The target is a DUF2513 domain-containing protein.

Target sequence: MKLNPDCVRDILLTAEENCDFLSPWDFHKGDSIDRLNSYSHEEIAYHIRQCELSRLLEAVEYCDGGDWITITDLTPDGHKFLADIRSDTVWKDVKEVSQKVGSSSLSSLSQIATGIISAIIKSHLGIT

Starting binder sequence: MKALEEMSDPKLGRYAYESLGVVAKLRREYLPGASEEEIRDQARHHLRKFFKGKGVSEEEIEAIVDDFVEEYYSQ

Structure prediction before any mutation:
Amino acid sequence: MKLNPDCVRDILLTAEENCDFLSPWDFHKGDSIDRLNSYSHEEIAYHIRQCELSRLLEAVEYCDGGDWITITDLTPDGHKFLADIRSDTVWKDVKEVSQKVGSSSLSSLSQIATGIISAIIKSHLGIT
Amino acid sequence: MKALEEMSDPKLGRYAYESLGVVAKLRREYLPGASEEEIRDQARHHLRKFFKGKGVSEEEIEAIVDDFVEEYYSQ
């Protein structure tokens, strides 16, 4: 399946809202979650796995043939990436740069996001 | 696990029990000195989140919490 960056971002936002201290997020096929309602369960499950393999999510378990997915928390890297891409303005720019460089991997999206945030910080500090 | 067996949806009941098993494992690993009240509060919090929008009453949740706490201290 082709990587959908918006699905990744929506999963990370949902994990932030639903993972609590020692209380995992239990995601079931058919759950109505506003951020995720436009994606099929197959697309959500695929992108959860991509986040796990990229070490953005901690202790993901696939139960009941994948119809029930338990996500323990965001990792430190997951929190950092989400913080960088939370702004819709930044996210739009990240996706535009990704298209121009011809790469949409999670690794490249993370590097692009870091670069954009650094440029914003330097601009605020008067550093060029 | 009597409260879980009396649910109208046995699959949902089994999932709730397995999900609390993860909570128990995490608590034993990271907060092994917790009071019974702390365990009850976390189990309630977790089950309210687990059953959100699924038509499970607070009374049913409390019965599951009671069974969970009994199991937690039997191990």

All structures and outcomes here are computed predictions, not measurements, and real binding may differ.

Trial 1 makes the mutation L26->V in the starting binder, which is the initial parent sequence. L26 lies in the binder's second helix and rests against the target's L22 and P24. The variant is predicted to bind worse and is dropped. It cannot be placed reliably on the target, so any explanation is tentative, but valine has less reach than leucine and is less suited to a helix.

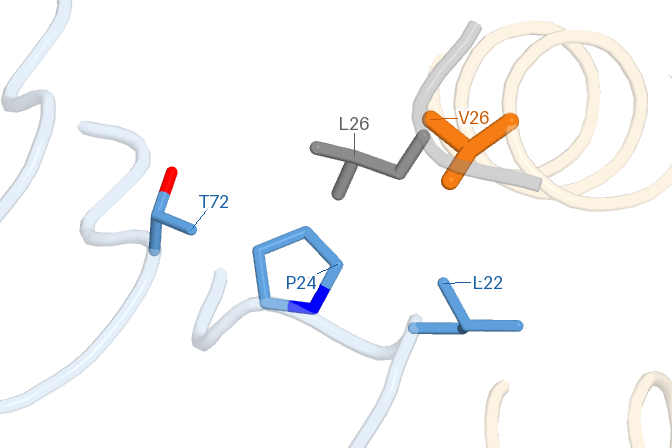
L26->V beside target L22, P24 and T72, with the old side chain in gray, the new one in orange and target residues in blue. Each close-up shows one of several predicted models, with close polar atoms joined by dashes; the text follows the consensus of the predictions, so the two can differ.

Trial 2 tests V23->W, a turn earlier in the same helix, where the valine only grazes target L22 and P24. The predicted effect is strongly negative. Again no dependable binding arrangement emerges. Although the valine makes little contact, there may be too little room around it for an indole ring.

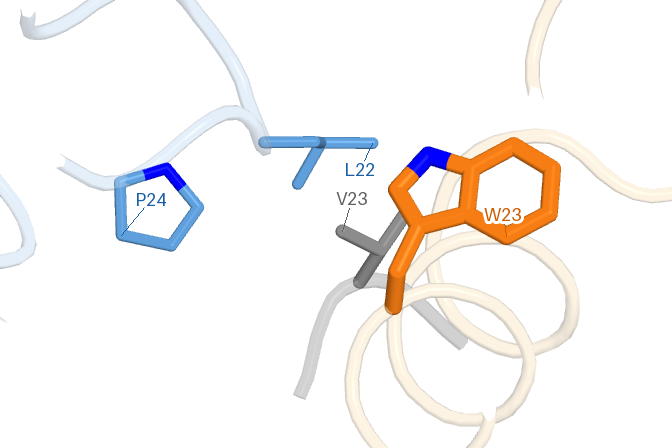
V23->W with target L22 and P24.

Trial 3 changes the neighboring position with V22->R. This valine makes only a glancing contact with target P24. The modelled interface improves greatly, and the variant becomes the parent sequence. R22 forms a salt bridge with target E61 and lies against T70, both in strands. Binder L26 also gains contact with target T72, while binder Q42 loses its hydrogen bond to the backbone of target F21. Arginine probably helps by carrying a positive charge to an acidic group that valine can neither reach nor pair with.

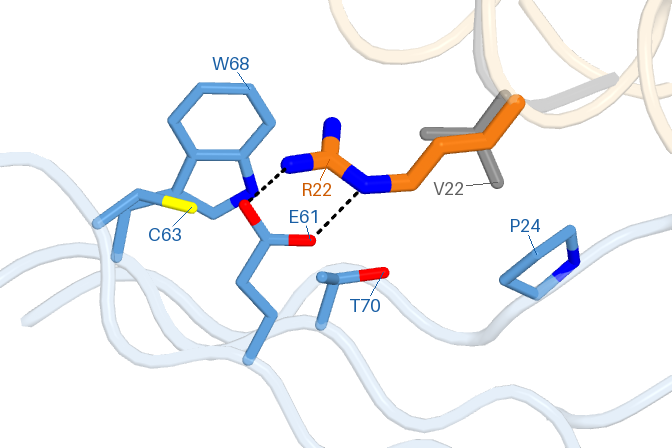
V22->R among target P24, E61, C63, W68 and T70.

Trial 4 combines E18->R/R22->M in the second helix. Binder E18 rests on target W68, while R22 pairs with target E61 and touches T70. This design is predicted to bind much worse and is discarded. R18 takes over the salt bridge to E61 and touches target C63, and M22 lies against E61 and T70. Further along, binder L26 and Y30 lose packing as V23 gains some. A bridge to E61 from another position appears to be an insufficient substitute, although the two mutations cannot be judged separately.

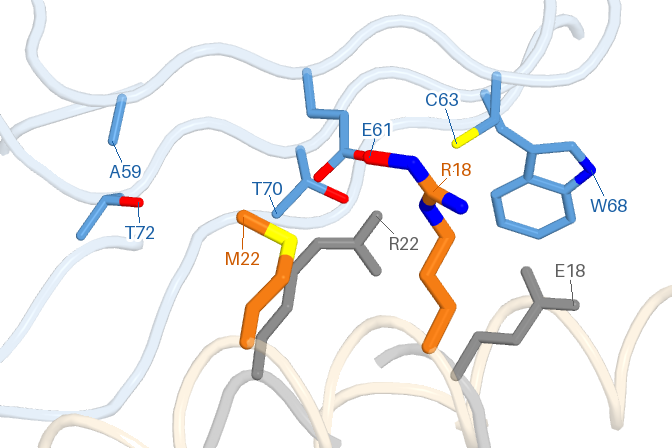
E18->R/R22->M near target E61, C63, W68 and T70.

Trial 5 introduces R22->Q/K54->R, replacing the arginine paired with target E61 and a loop lysine paired with target D31. The modelled interface deteriorates sharply. Q22 hydrogen-bonds to E61 and touches target W68, while R54 keeps the D31 bridge and adds a hydrogen bond to target H28. Binder K25 picks up a salt bridge to E61, but K11 loses its bridge to target D64, and Y15 shifts its packing from target D64 and W68 to H28. Those losses, or the missing charge at position 22, may outweigh the gains.

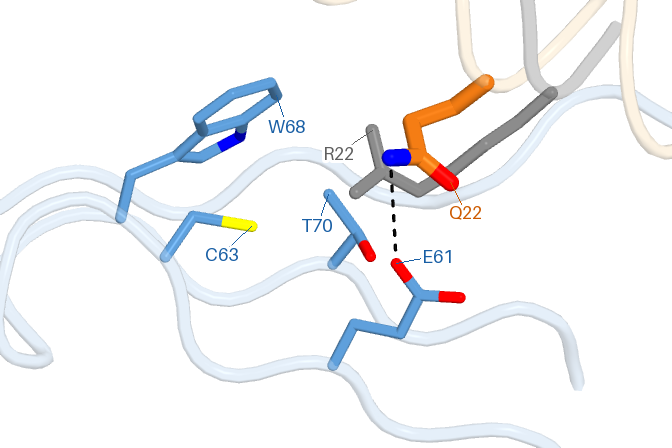
R22->Q with target E61, C63, W68 and T70.

Trial 6 makes E18->I alone, at the glutamate lying against target W68. Predicted binding is essentially unchanged, and the parent sequence keeps E18. Isoleucine rests on the same ring, suggesting that in this setting a hydrocarbon side chain can stand in for the nonpolar stem of glutamate.

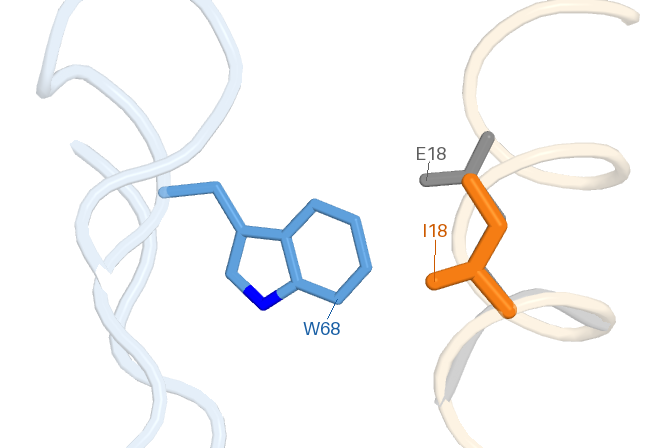
E18->I beside target W68.

Trial 7 pairs E18->K/H46->R. E18 touches target W68, and H46, in the binder's third helix, hydrogen-bonds to target S23 while fitting against S23 and P24. The pair has a large negative predicted effect. The binder's placement is too uncertain to assign new contacts. Arginine may fit poorly against the target loop where histidine sits, but the charge reversal at position 18 could also be responsible.

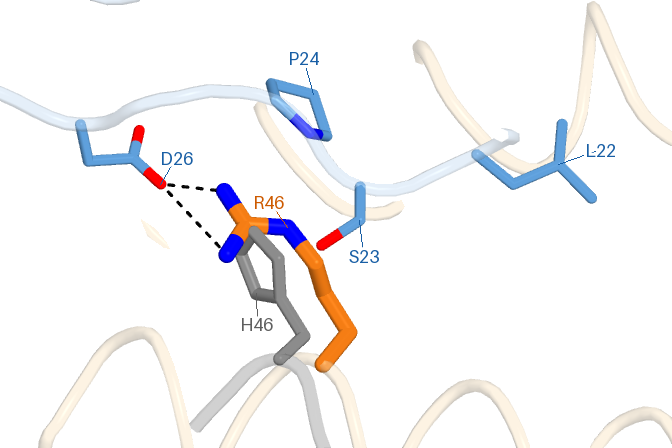
H46->R near target L22, S23, P24 and D26.

Trial 8 tests L26->K, where the leucine now touches target L22, P24 and T72. The variant is predicted to bind better and becomes the parent sequence, carrying both R22 and K26. The lysine lies along target F21 and L22 and donates a hydrogen bond to the F21 backbone. Around it, binder V23 and R27 settle against L22, Y30 moves from L22 to F21, and Q42 loses its hydrogen bond to the L22 backbone. Lysine plausibly suits this loop because its carbon chain covers hydrophobic side chains while its amine reaches a backbone carbonyl.

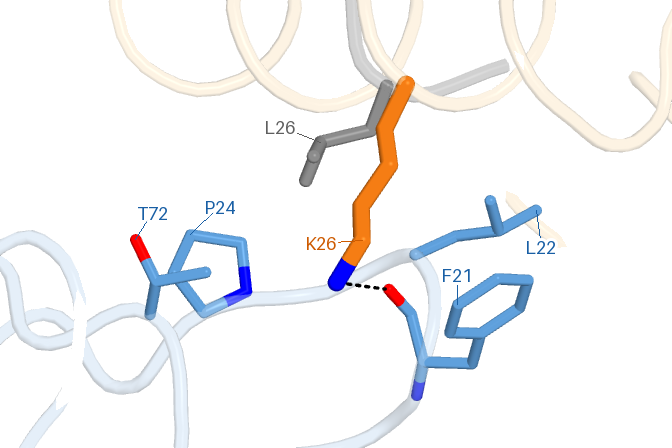
L26->K with target F21, L22, P24 and T72.

Trial 9 makes G13->A, early in the second helix, at a residue with no persistent target contact. The modelled interface deteriorates severely. Alanine makes no lasting contact either, so the contacts do not explain the result. Alanine usually favors helices, but here its methyl group might crowd the binder's own fold.

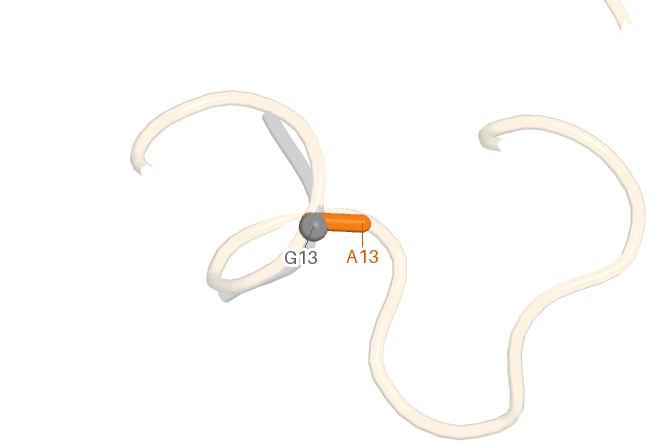
G13->A, with no target residue near enough to be drawn.

Trial 10 repeats E18->I, now in the parent sequence containing K26, where E18 still rests on target W68. This time the predicted effect is negative. I18 keeps the W68 contact, and no change in contacts accounts for the difference from trial 6. A mutation that looks neutral in one background need not stay neutral in another.

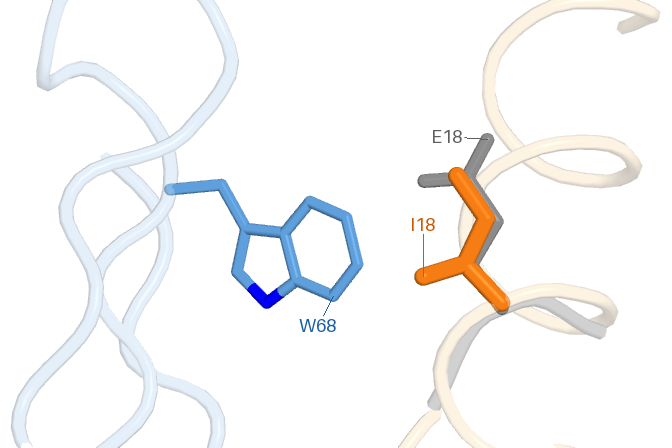
E18->I and target W68.

Trial 11 introduces R27->I at a second-helix arginine that leans on target L22. The design is predicted to bind far worse. Isoleucine scarcely reaches L22, binder V23 loses its packing there, and K26 no longer lies against target F21, although Y30 regains contact with L22. The long arginine side chain may support the whole arrangement around this loop in a way a short, branched one cannot.

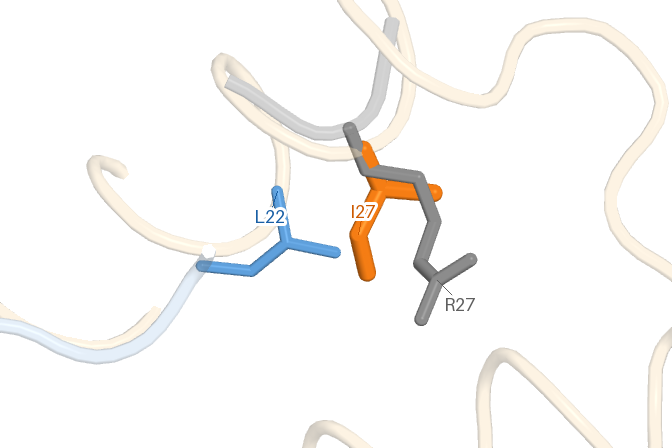
R27->I next to target L22.

Trial 12 tests L12->I, at a second-helix residue that just brushes target H28. The modelled interface deteriorates, so L12 stays. Isoleucine touches H28 just as lightly, leaving the outcome unexplained by contacts. Branching close to the backbone may be less comfortable in this helix.

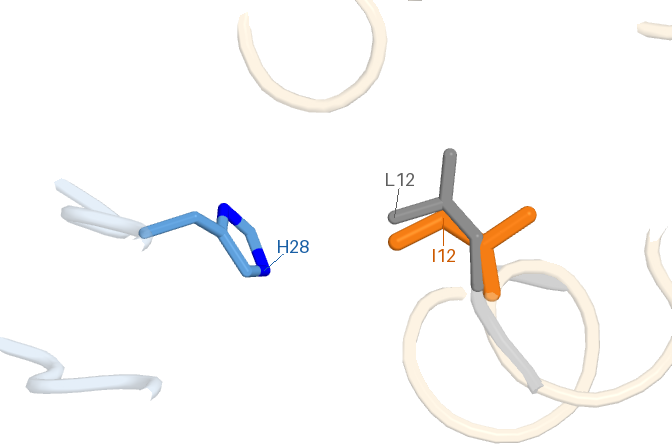
L12->I near target H28.

Trial 13 combines R22->L/F50->T. In the current parent sequence, R22 pairs with target E61 and touches W68, while F50, in the third helix, covers target D26, H28 and W68. The predicted effect is negative. The new leucine rests on target P24 and leaves the E61 bridge broken. T50 hydrogen-bonds to D26 and still touches W68, but not H28. Binder Y15 loses its hydrogen bond to target D64, and E18 comes off W68. New packing by binder K11, L12 and Y15 apparently cannot make up for the lost polar pairings and aromatic ring.

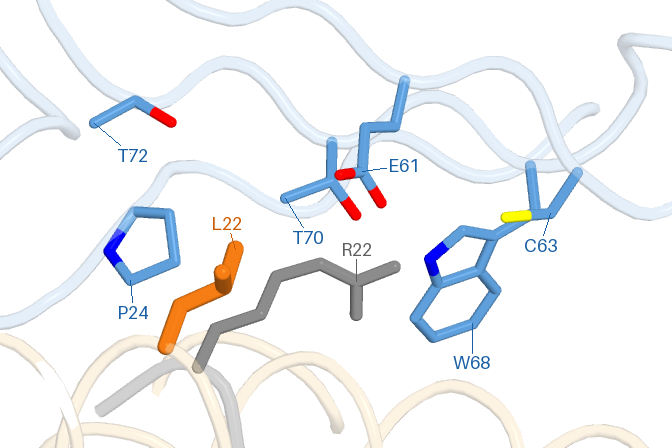
R22->L among target P24, E61, W68 and T70.

Trial 14 makes K26->M/L31->I. Both binder residues lie against target F21 and L22, with L31 doing so from the loop after the second helix, and K26 also hydrogen-bonds to the F21 backbone. The variant is predicted to bind worse. I31 keeps the same partners, whereas M26 sits on target L22 and P24, much as the original leucine does. Binder Q42 regains its backbone hydrogen bonds, but K49 loses its bond to target P24. Losing the lysine amine is a plausible cause, though I31 may contribute.

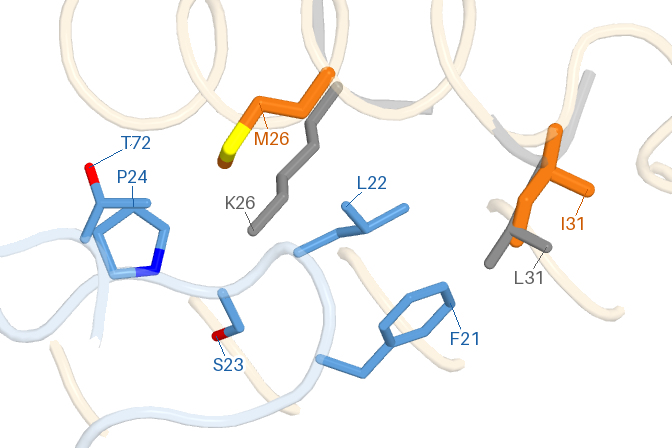
K26->M/L31->I with target F21, L22, S23, P24 and T72.

Trial 15 tests R22->K/R27->I, changing the arginine that meets target E61 and W68 and the one that rests on target L22. The modelled interface deteriorates greatly. K22 preserves the salt bridge but not the W68 contact, I27 hardly meets L22, and binder K26 loses both its packing and its hydrogen bond to target F21. Since R27->I alone has a large negative predicted effect, this trial says little about lysine at position 22.

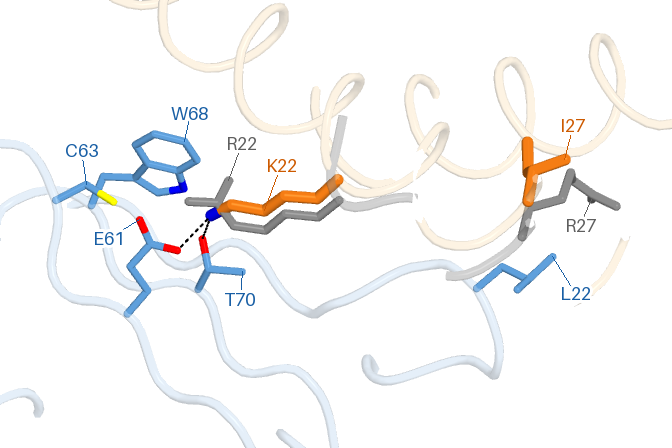
R22->K/R27->I near target L22, E61, W68 and T70.

Trial 16 alters two aromatic residues with Y30->S/F50->Y. Y30 ends the second helix against target F21, and F50 lies over target D26, H28 and W68. The predicted effect is strongly negative. S30 touches target L22 instead, while Y50 adds a hydrogen bond to H28 and leaves W68. Binder K26 again loses its hold on F21. The Y30 ring may help organize that contact, but neither mutation is tested alone.

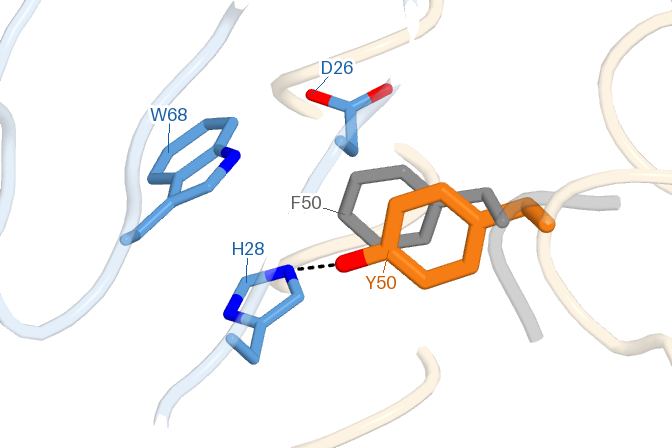
F50->Y with target D26, H28 and W68.

Trial 17 introduces E18->Q/L31->I, where E18 contacts target W68 and L31 contacts target F21 and L22. This variant is predicted to bind much worse. Q18 only skims W68, I31 retains its partners, and binder H46 loses its packing against target S23. These modest shifts do not readily explain so large an effect. The charge at position 18 or the side-chain shape at 31 may matter more than the contacts suggest.

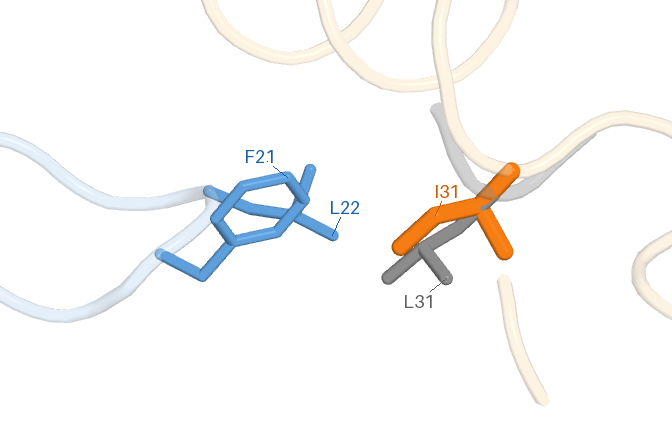
L31->I beside target F21 and L22.

Trial 18 makes P10->K/Y15->R near the start of the second helix. P10 has no lasting target contact, while Y15 hydrogen-bonds to target D64 and lies against D64 and W68. The modelled interface improves, and both mutations enter the parent sequence. R15 keeps that packing, forms a salt bridge with D64, and both touches and hydrogen-bonds to target H28. Binder R14 replaces K11 as a further partner for D64, while V23 and H46 lose some packing. K10 makes no stable contact. Better charge pairing at D64 is a likely reason, but replacing the proline could also affect the helix, so the credit cannot be assigned to either mutation.

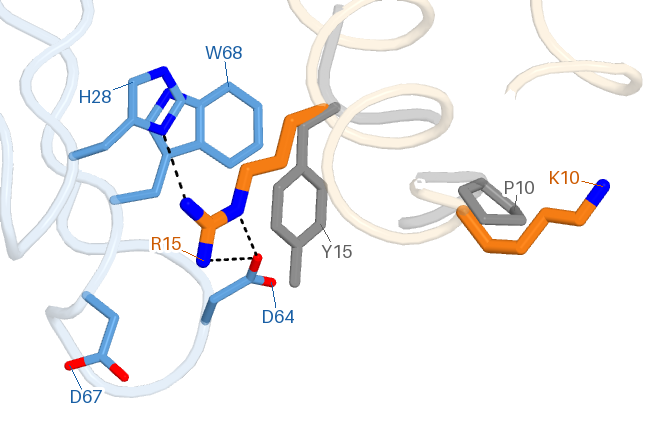
P10->K/Y15->R with target H28, D64, D67 and W68.

The best design overall carries P10->K/Y15->R/V22->R/L26->K. It is predicted to bind far better than the starting binder, and its interface is modelled with confidence.

Final binder sequence: MKALEEMSDKKLGRRAYESLGRVAKKRREYLPGASEEEIRDQARHHLRKFFKGKGVSEEEIEAIVDDFVEEYYSQ

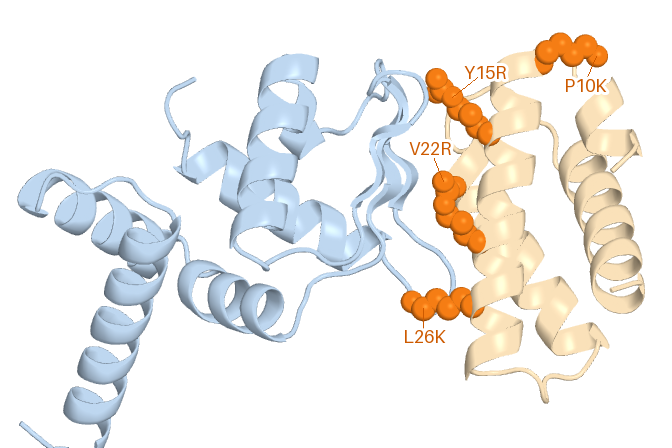
The whole final complex, with the target in pale blue, the binder in pale orange and side chains that differ from the start as orange spheres.

For this target, the predictions favor long, positively charged side chains at particular places on the binder's second helix. The clearest cases are arginine at 22, reaching target E61, and lysine at 26, which covers target F21 and L22 while bonding to the loop's backbone. Arginine at 15, facing target D64 and H28, is favored together with lysine at 10. Around the F21 and L22 patch, the predictions support keeping binder R27 and, less directly, the aromatic Y30 and hydrophobic L31.

The rest of the modelled interface relies on retained residues whose individual importance is mostly untested. Binder S19 hydrogen-bonds to target D26, and binder H45, H46 and K49 supply polar partners for the target loop around D20 and S23. Binder F50 places a ring over target D26 and H28, K54 pairs with target D31, and E18 rests on target W68.

The predictions disfavor tryptophan at binder position 23, even a methyl group added at G13, and the beta-branched replacements tried at 12, 26 and 27. No variant that replaces E18 is predicted to bind better. Nor does extra positive charge reliably help: it is favored where the side chain reaches a specific partner and the packing around the target's hydrophobic loop holds together.